Q: The target is a LytTR family transcriptional regulator from Enterococcus, possibly just one domain of it.

Target sequence: MLRYIKFHNSLISNISKEDTIILKIGNQIERIPISKILFFESSHKSHRVEVHLKNRQFEIYGKLSDVVKMHPTFITSHKSFVVNIKNVRSVNTKERIVTFVNGETCYIYHRFQKNLLSQLDSHH

Starting minibinder: MLEELKREARRLLRETERALRRLERGGYSREAAARAVEAIRRAAHVLVQVYLAEGDEDNSPYAAWMAERARHAEGDPEKVARILRIELAKLRSQ

Here is the predicted structure of the unmutated complex.
Amino acid sequence: MLRYIKFHNSLISNISKEDTIILKIGNQIERIPISKILFFESSHKSHRVEVHLKNRQFEIYGKLSDVVKMHPTFITSHKSFVVNIKNVRSVNTKERIVTFVNGETCYIYHRFQKNLLSQLDSHH
Amino acid sequence: MLEELKREARRLLRETERALRRLERGGYSREAAARAVEAIRRAAHVLVQVYLAEGDEDNSPYAAWMAERARHAEGDPEKVARILRIELAKLRSQ
């Protein structure tokens, strides 16, 4: 009895833990797991950021400079992109392209490549 | 020659904007998405040449990548429209 209760509580606690951020999407406030976020991009609308998930895309109010501060795995790759290095599958350093786990890509501006690669190496 | 390339780039970007509007107004058909992808591909081809002539080592390959980005999304017309809205806005803000 006692051993079962402790094991059960530990298992529940581990299952429920996940890094998330809170985003306002239109009129809704949603808790979004970091693991689902691929990258952020400047929107065609002023003061808006496009959020790219594996199967979903939406806008939030804000700037990329604010977004990059929301989680340590969010790294600038270009003036128009902030990437989540946890979802990067590969980087082509010659073409300067990031490829995400779902096959989508972002461009890497020349001056940001060293920091991006350093951060990828640090999070292995 | 550079001024002619810039005029052609502007013309092709206007055609891309028209193709985007048709895609949006026409209910996001695959045919309209294919036309919009072709429009940005043509514009990007000229933009690459403009940026090369200006010595812009970052925007030239970005323009080529922009066209490939749109092409990869061609099977998803709503995604094509989102990509073009974003990329055309970036070009206007230069």
């Amino acid at each position: 009895m006692l051993r079962y209760i402790k094991f059960h509580n530990s298992l529940i606690s581990n299952i429920s833990k996940e890094d998330t951020i809170i985003l306002k999407i239109g009129n809704q406030i949603e808790r979004i797991p970091i693991s689902k976020i691929l990258f952020f991009e400047s929107s065609h609308k002023s003061h808006r950021v496009e959020v790219h998930l594996k199967n979903r895309q939406f806008e939030i109010y804000g700037k990329l400079s604010d977004v990059v501060k929301m989680h340590p795995t969010f790294i600038t790759s270009h003036k128009s992109f902030v990437v989540n290095i946890k979802n990067v599958r590969s980087v082509n350093t010659k073409e300067r392209i990031v490829t995400f786990v779902n096959g989508e890509t972002c461009y890497i501006y020349h001056r940001f490549q060293k920091n991006l690669l350093s951060q990828l190496d640090s999070h292995h | 020659m550079l001024e002619e390339l810039k005029r052609e780039a502007r013309r092709l970007l206007r055609e891309t904007e028209r193709a985007l509007r048709r895609l949006e107004r026409g209910g996001y058909s695959r045919e309209a998405a294919a036309r919009a992808v072709e429009a940005i591909r043509r514009a990007a081809h000229v933009l690459v040449q403009v940026y090369l002539a200006e010595g812009d080592e970052d925007n030239s390959p970005y323009a080529a990548w922009m066209a490939e980005r749109a092409r990869h999304a061609e099977g998803d017309p709503e995604k094509v429209a989102r990509i073009l809205r974003i990329e055309l806005a970036k070009l206007r803000s230069q």

A: Every structure here is modelled, and every effect on binding is a prediction rather than a measurement.

Q: Is predicted binding enhanced by W65H?

A: No, it is essentially unaltered. Binder Trp65, on helix 3, rests against the target's Phe81, Ile97, Cys106 and Tyr107 and hydrogen-bonds to its Thr105. Histidine keeps these contacts, suggesting that a smaller ring can serve. The starting design remains the parent.

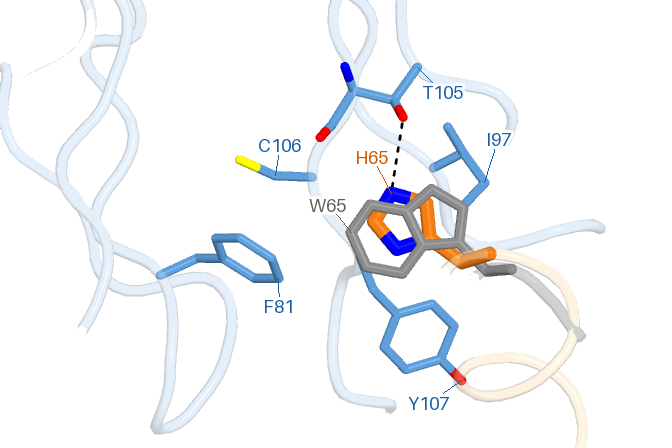
W65H beside target Phe81, Ile97 and Tyr107, with the old side chain gray, the new one orange and target residues blue. Here and below, any dashes link polar atoms that lie close in one sampled model; the discussion ignores those that don't recur across predictions.

Q: Does R69Q with K79R leave predicted binding unchanged?

A: No, it drops sharply. In the parent, Arg69 on helix 3 forms a salt bridge with target Glu41, and Lys79 on helix 4 forms one with target Glu104. The variant has no reliable pose. Removing the charge at 69 is a plausible cause, but the substitutions cannot be separated.

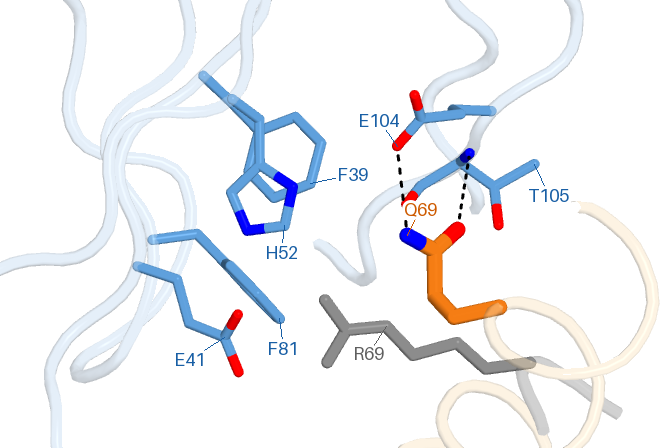
R69Q near target Glu41 and Phe81.

Q: If built, would the R82M variant bind better than the parent?

A: Probably not; they are predicted to be even. Arg82, on binder helix 4, touches and hydrogen-bonds to target Gln57. Methionine gives up the bond but lies against the target's Glu50, His52 and Gln57, perhaps a fair exchange. The parent stays.

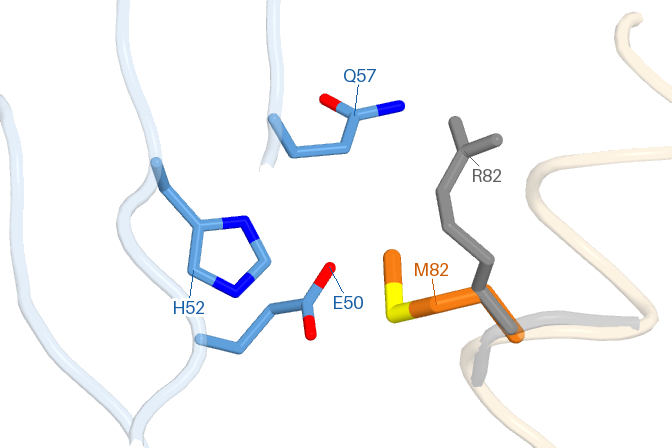
R82M with target Glu50, His52 and Gln57.

Q: Would W65F compromise the binder's hold?

A: Unlikely; the hold is predicted to tighten. Phenylalanine loses the hydrogen bond to target Thr105 but still packs against it and all of tryptophan's other neighbours. A compact, nonpolar ring may fit this largely hydrophobic patch better. Binder Asp58 also gains a salt bridge to target Arg111. This design becomes the parent.

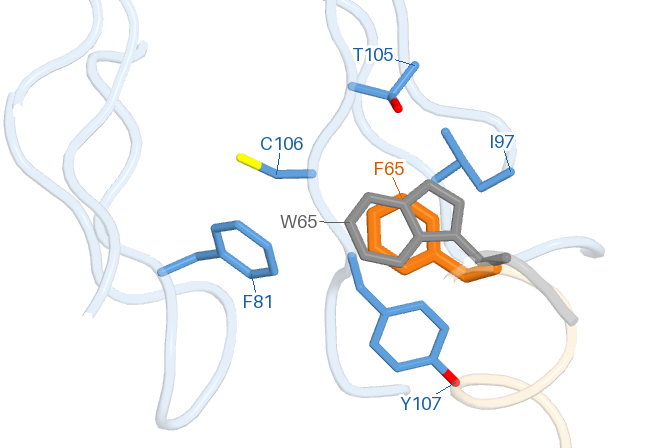
W65F among target Phe81, Ile97, Cys106 and Tyr107.

Q: In the model, does R69S with K79M tighten or loosen the complex?

A: It loosens it greatly, leaving no trustworthy pose. Neither serine nor methionine can replace the salt bridges to target Glu41 and Glu104. At least one of these positive binder residues seems important.

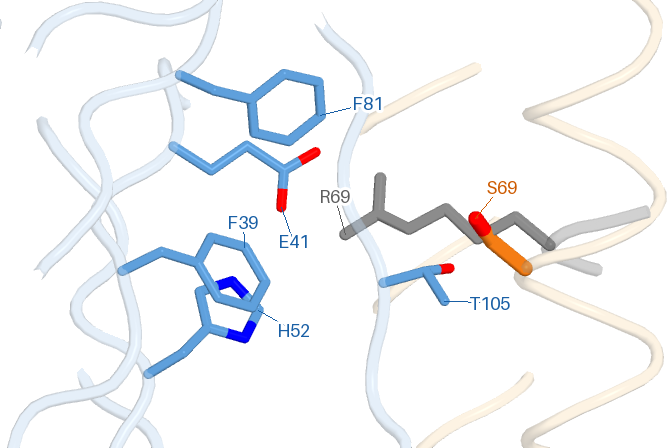
R69S near target Glu41 and Phe81.

Q: Is the variant with F65I and E87Y likely to gain or lose affinity?

A: It is predicted to lose affinity. Isoleucine no longer reaches target Phe81 or Thr105. On binder helix 4, Tyr87 removes a negative charge near target Glu41 but finds no lasting contact. The salt bridges from binder Asp58 and Lys90 also disappear. Losing the ring may matter, though neither substitution is isolated.

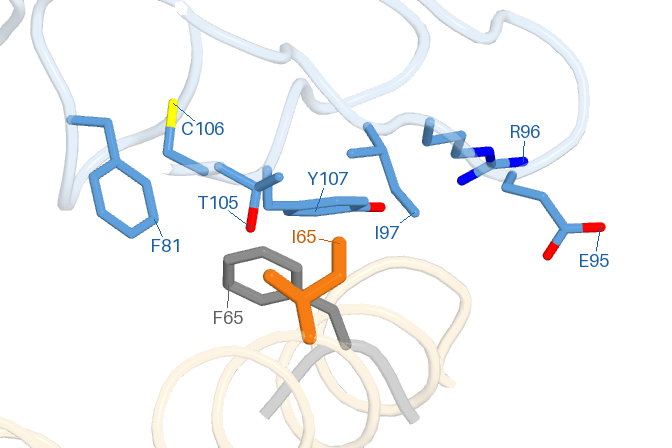
F65I with target Phe81, Ile97 and Tyr107.

Q: Does I86Y enhance modelled binding?

A: No, it is greatly diminished. Ile86, on binder helix 4, leans on target Glu41. Tyrosine keeps that contact, reaches target Ser43 and Glu50, and hydrogen-bonds to the latter. These added contacts do not explain the loss; the ring may simply be too bulky here.

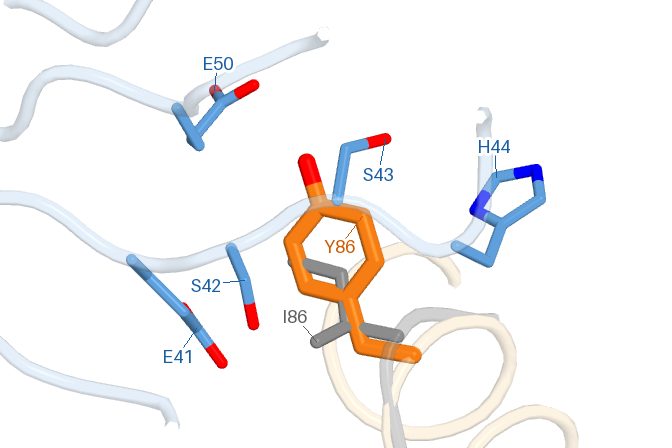
I86Y beside target Glu41, Ser43 and Glu50.

Q: Is predicted binding unchanged by F65A with K79Y?

A: No, it falls steeply. Alanine retains only Ile97 and Tyr107 of the target patch. Tyr79 trades the salt bridge for hydrogen bonds to target His52 and Glu104, and binder Pro61 comes away from target Tyr107. Lost packing and lost charge could both contribute.

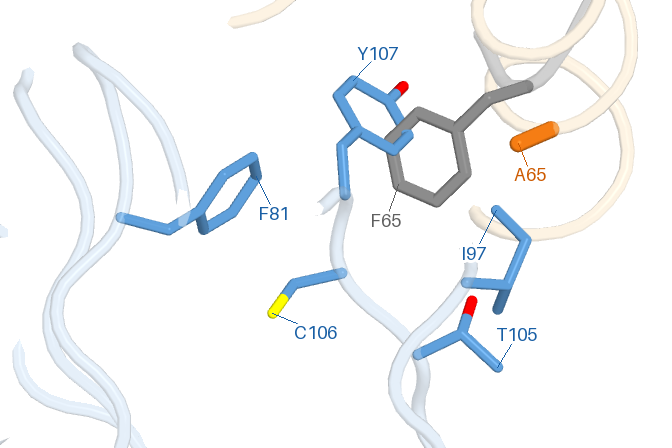
F65A with target Phe81, Ile97 and Tyr107.

Q: Would a design with D58I and I86R beat the parent?

A: Probably not; it is predicted to fall far short. On binder helix 3, Ile58 still touches target Tyr109 but forfeits aspartate's salt bridge to target Arg111. Arg86 gains one with target Glu50. The lost charge at 58 or another large residue at 86 could be responsible.

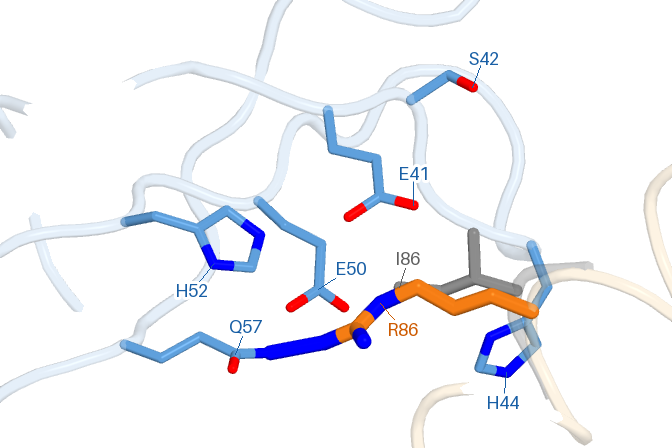
I86R near target Glu41 and Glu50.

Q: Is P61T likely to weaken the binder's grip?

A: No, the modelled grip tightens. Pro61, in binder helix 3, sits against target Arg96 and Tyr107. Threonine keeps both and hydrogen-bonds to that tyrosine. Nearby, binder Glu57 pairs with target Arg96, and binder Asp58 gains a backbone hydrogen bond to target Tyr107. Removing proline may let the helix settle more favorably. This is the new parent.

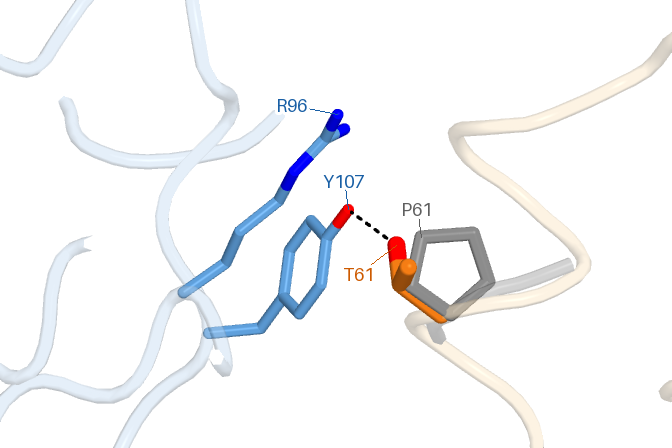
P61T against target Arg96 and Tyr107.

Q: Do H72R and K90R together tighten or loosen the computed complex?

A: They tighten it. His72, on binder helix 3, only grazes target Gly103, whereas arginine reaches target Thr105 and hydrogen-bonds to Thr99. On helix 4, Arg90 keeps lysine's salt bridge to target Glu41, and its broader charged tip allows hydrogen bonds to target Ser80 and the backbone of Ser42. Binder Thr61 loses its hydrogen bond. Either substitution could drive the gain, and both carry forward.

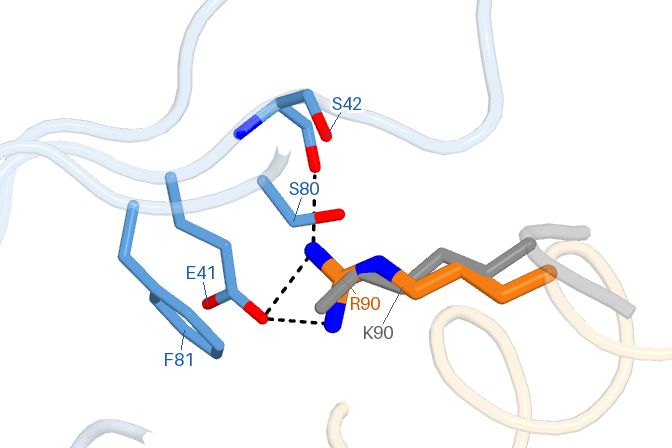
K90R with target Glu41, Ser42 and Ser80.

Q: Should T61L with I86G gain or lose affinity?

A: It is expected to gain. Leucine covers target Arg96 and Tyr107 without a hydroxyl, while Gly86 leaves target Glu41 and just brushes His44. Binder Asp58 adds hydrogen bonds to target Tyr107 and the backbone of His110, although binder Arg72 loses its threonine contacts. Better nonpolar packing at 61 or more room at 86 might explain the result. The pair joins the parent.

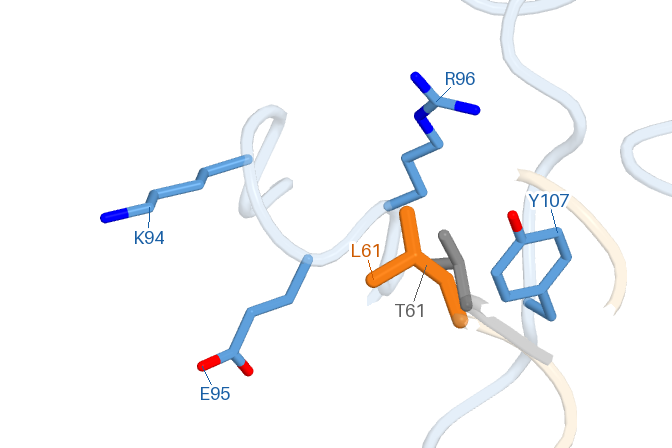
T61L against target Arg96 and Tyr107.

Q: Is computed binding enhanced by R90Q?

A: No, it is diminished. Neutral, shorter glutamine loses the salt bridge to target Glu41 and the hydrogen bonds to Ser42 and Ser80, making only glancing contact with target Lys79 and Ser80. This lone substitution suggests that arginine's charge and reach matter.

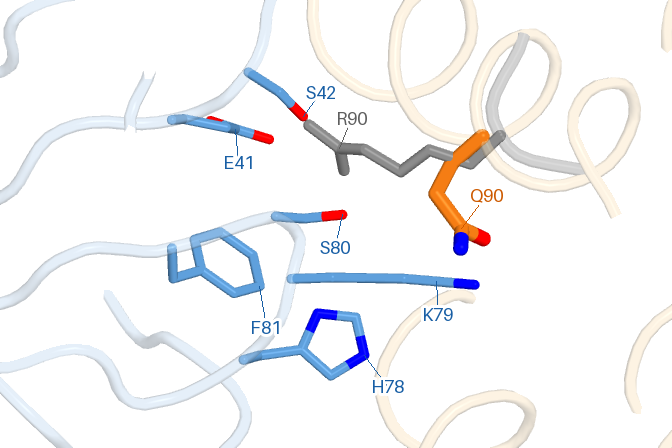
R90Q near target Glu41, Ser42 and Ser80.

Q: Does F65Q leave modelled binding as it is?

A: No, it goes down heavily, and no dependable pose emerges. A flexible, polar amide is presumably a poor substitute for the ring that spans target Phe81, Ile97 and Tyr107.

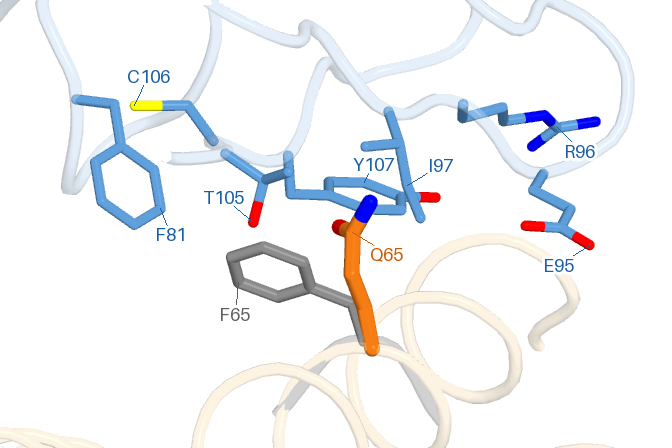
F65Q laid onto the parent's pose, with target Phe81, Ile97 and Tyr107.

Q: Would an F65V variant outdo the parent?

A: Probably not; its predicted binding is far weaker, with no convincing placement on the target. Valine is nonpolar but short and branched. Since histidine was tolerated earlier, the patch appears to need a ring's size and flatness more than hydrophobicity alone.

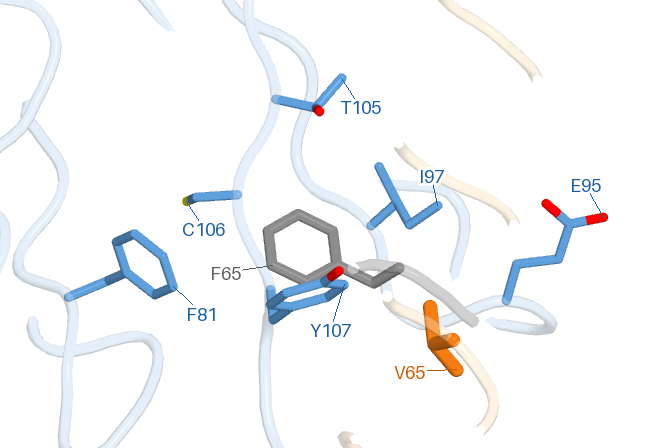
F65V with target Phe81, Ile97 and Tyr107.

Q: Would E57R with R90Q compromise the hold?

A: Yes, severely in the model. On binder helix 3, Arg57 turns a salt bridge with target Arg96 into a meeting of like charges. Gln90 hydrogen-bonds to target Ser80 but again loses Glu41. The drop exceeds that for R90Q alone, suggesting that reversing the charge at 57 adds a cost.

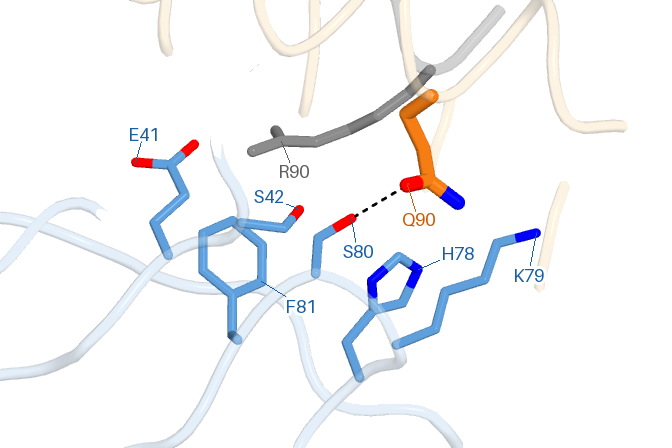
R90Q near target Glu41, Lys79 and Ser80.

Q: Does D58F with R69E tighten or loosen the modelled complex?

A: It loosens it drastically, and the pose becomes uncertain. Phenylalanine cannot reproduce binder Asp58's salt bridge to target Arg96 or its side-chain hydrogen bonding. Glu69 would put a negative charge where arginine paired with target Glu41. Either could be damaging.

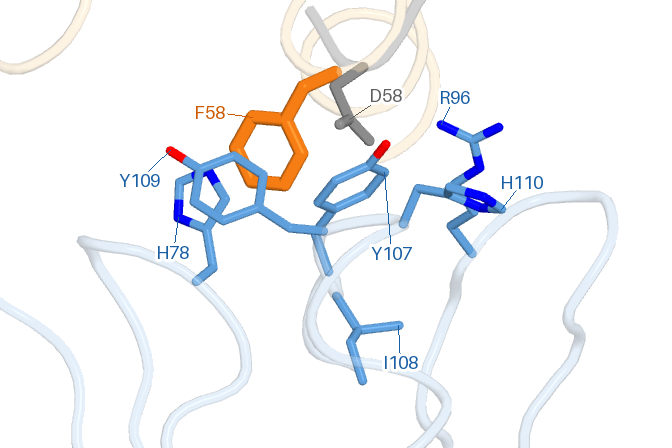
D58F laid onto the parent's pose, with target Arg96, Tyr107, Tyr109 and His110.

Q: Which design is best overall?

A: The parent carrying P61L, W65F, H72R, I86G and K90R relative to the start. It is predicted to bind far better than the starting design, with a confidently modelled interface.

Final sequence: MLEELKREARRLLRETERALRRLERGGYSREAAARAVEAIRRAAHVLVQVYLAEGDEDNSLYAAFMAERARRAEGDPEKVARILRGELARLRSQ

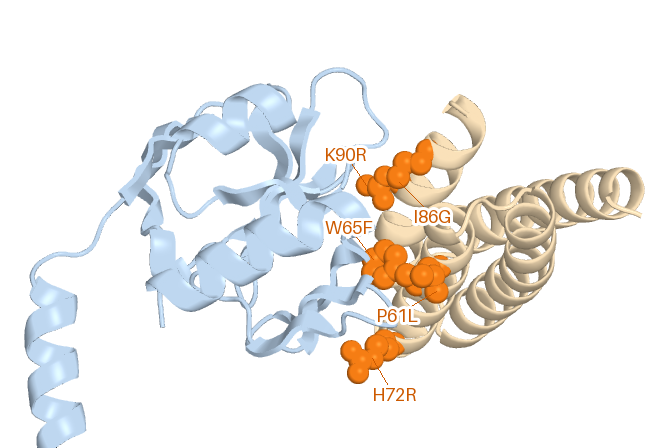
The final complex, with the target pale blue, the binder pale orange and side chains that differ from the start as orange spheres.

Q: What does this target want from a binder?

A: The predictions favor a ring at binder position 65, best as phenylalanine, against the target's Phe81, Ile97, Cys106 and Tyr107. Binder Leu61 and Tyr62 flank that tyrosine.

Around this core they favor complementary charges: acidic binder residues at 57 and 58 toward target Arg96, arginines at 69 and 90 toward target Glu41, and lysine at 79 toward target Glu104. Support for 58, 69 and 79, as for Arg72 and Gly86, comes only from paired substitutions. Position 82 tolerates methionine.

They disfavor non-aromatic residues at 65, bulk at 86, proline at 61, and removing or reversing those paired charges.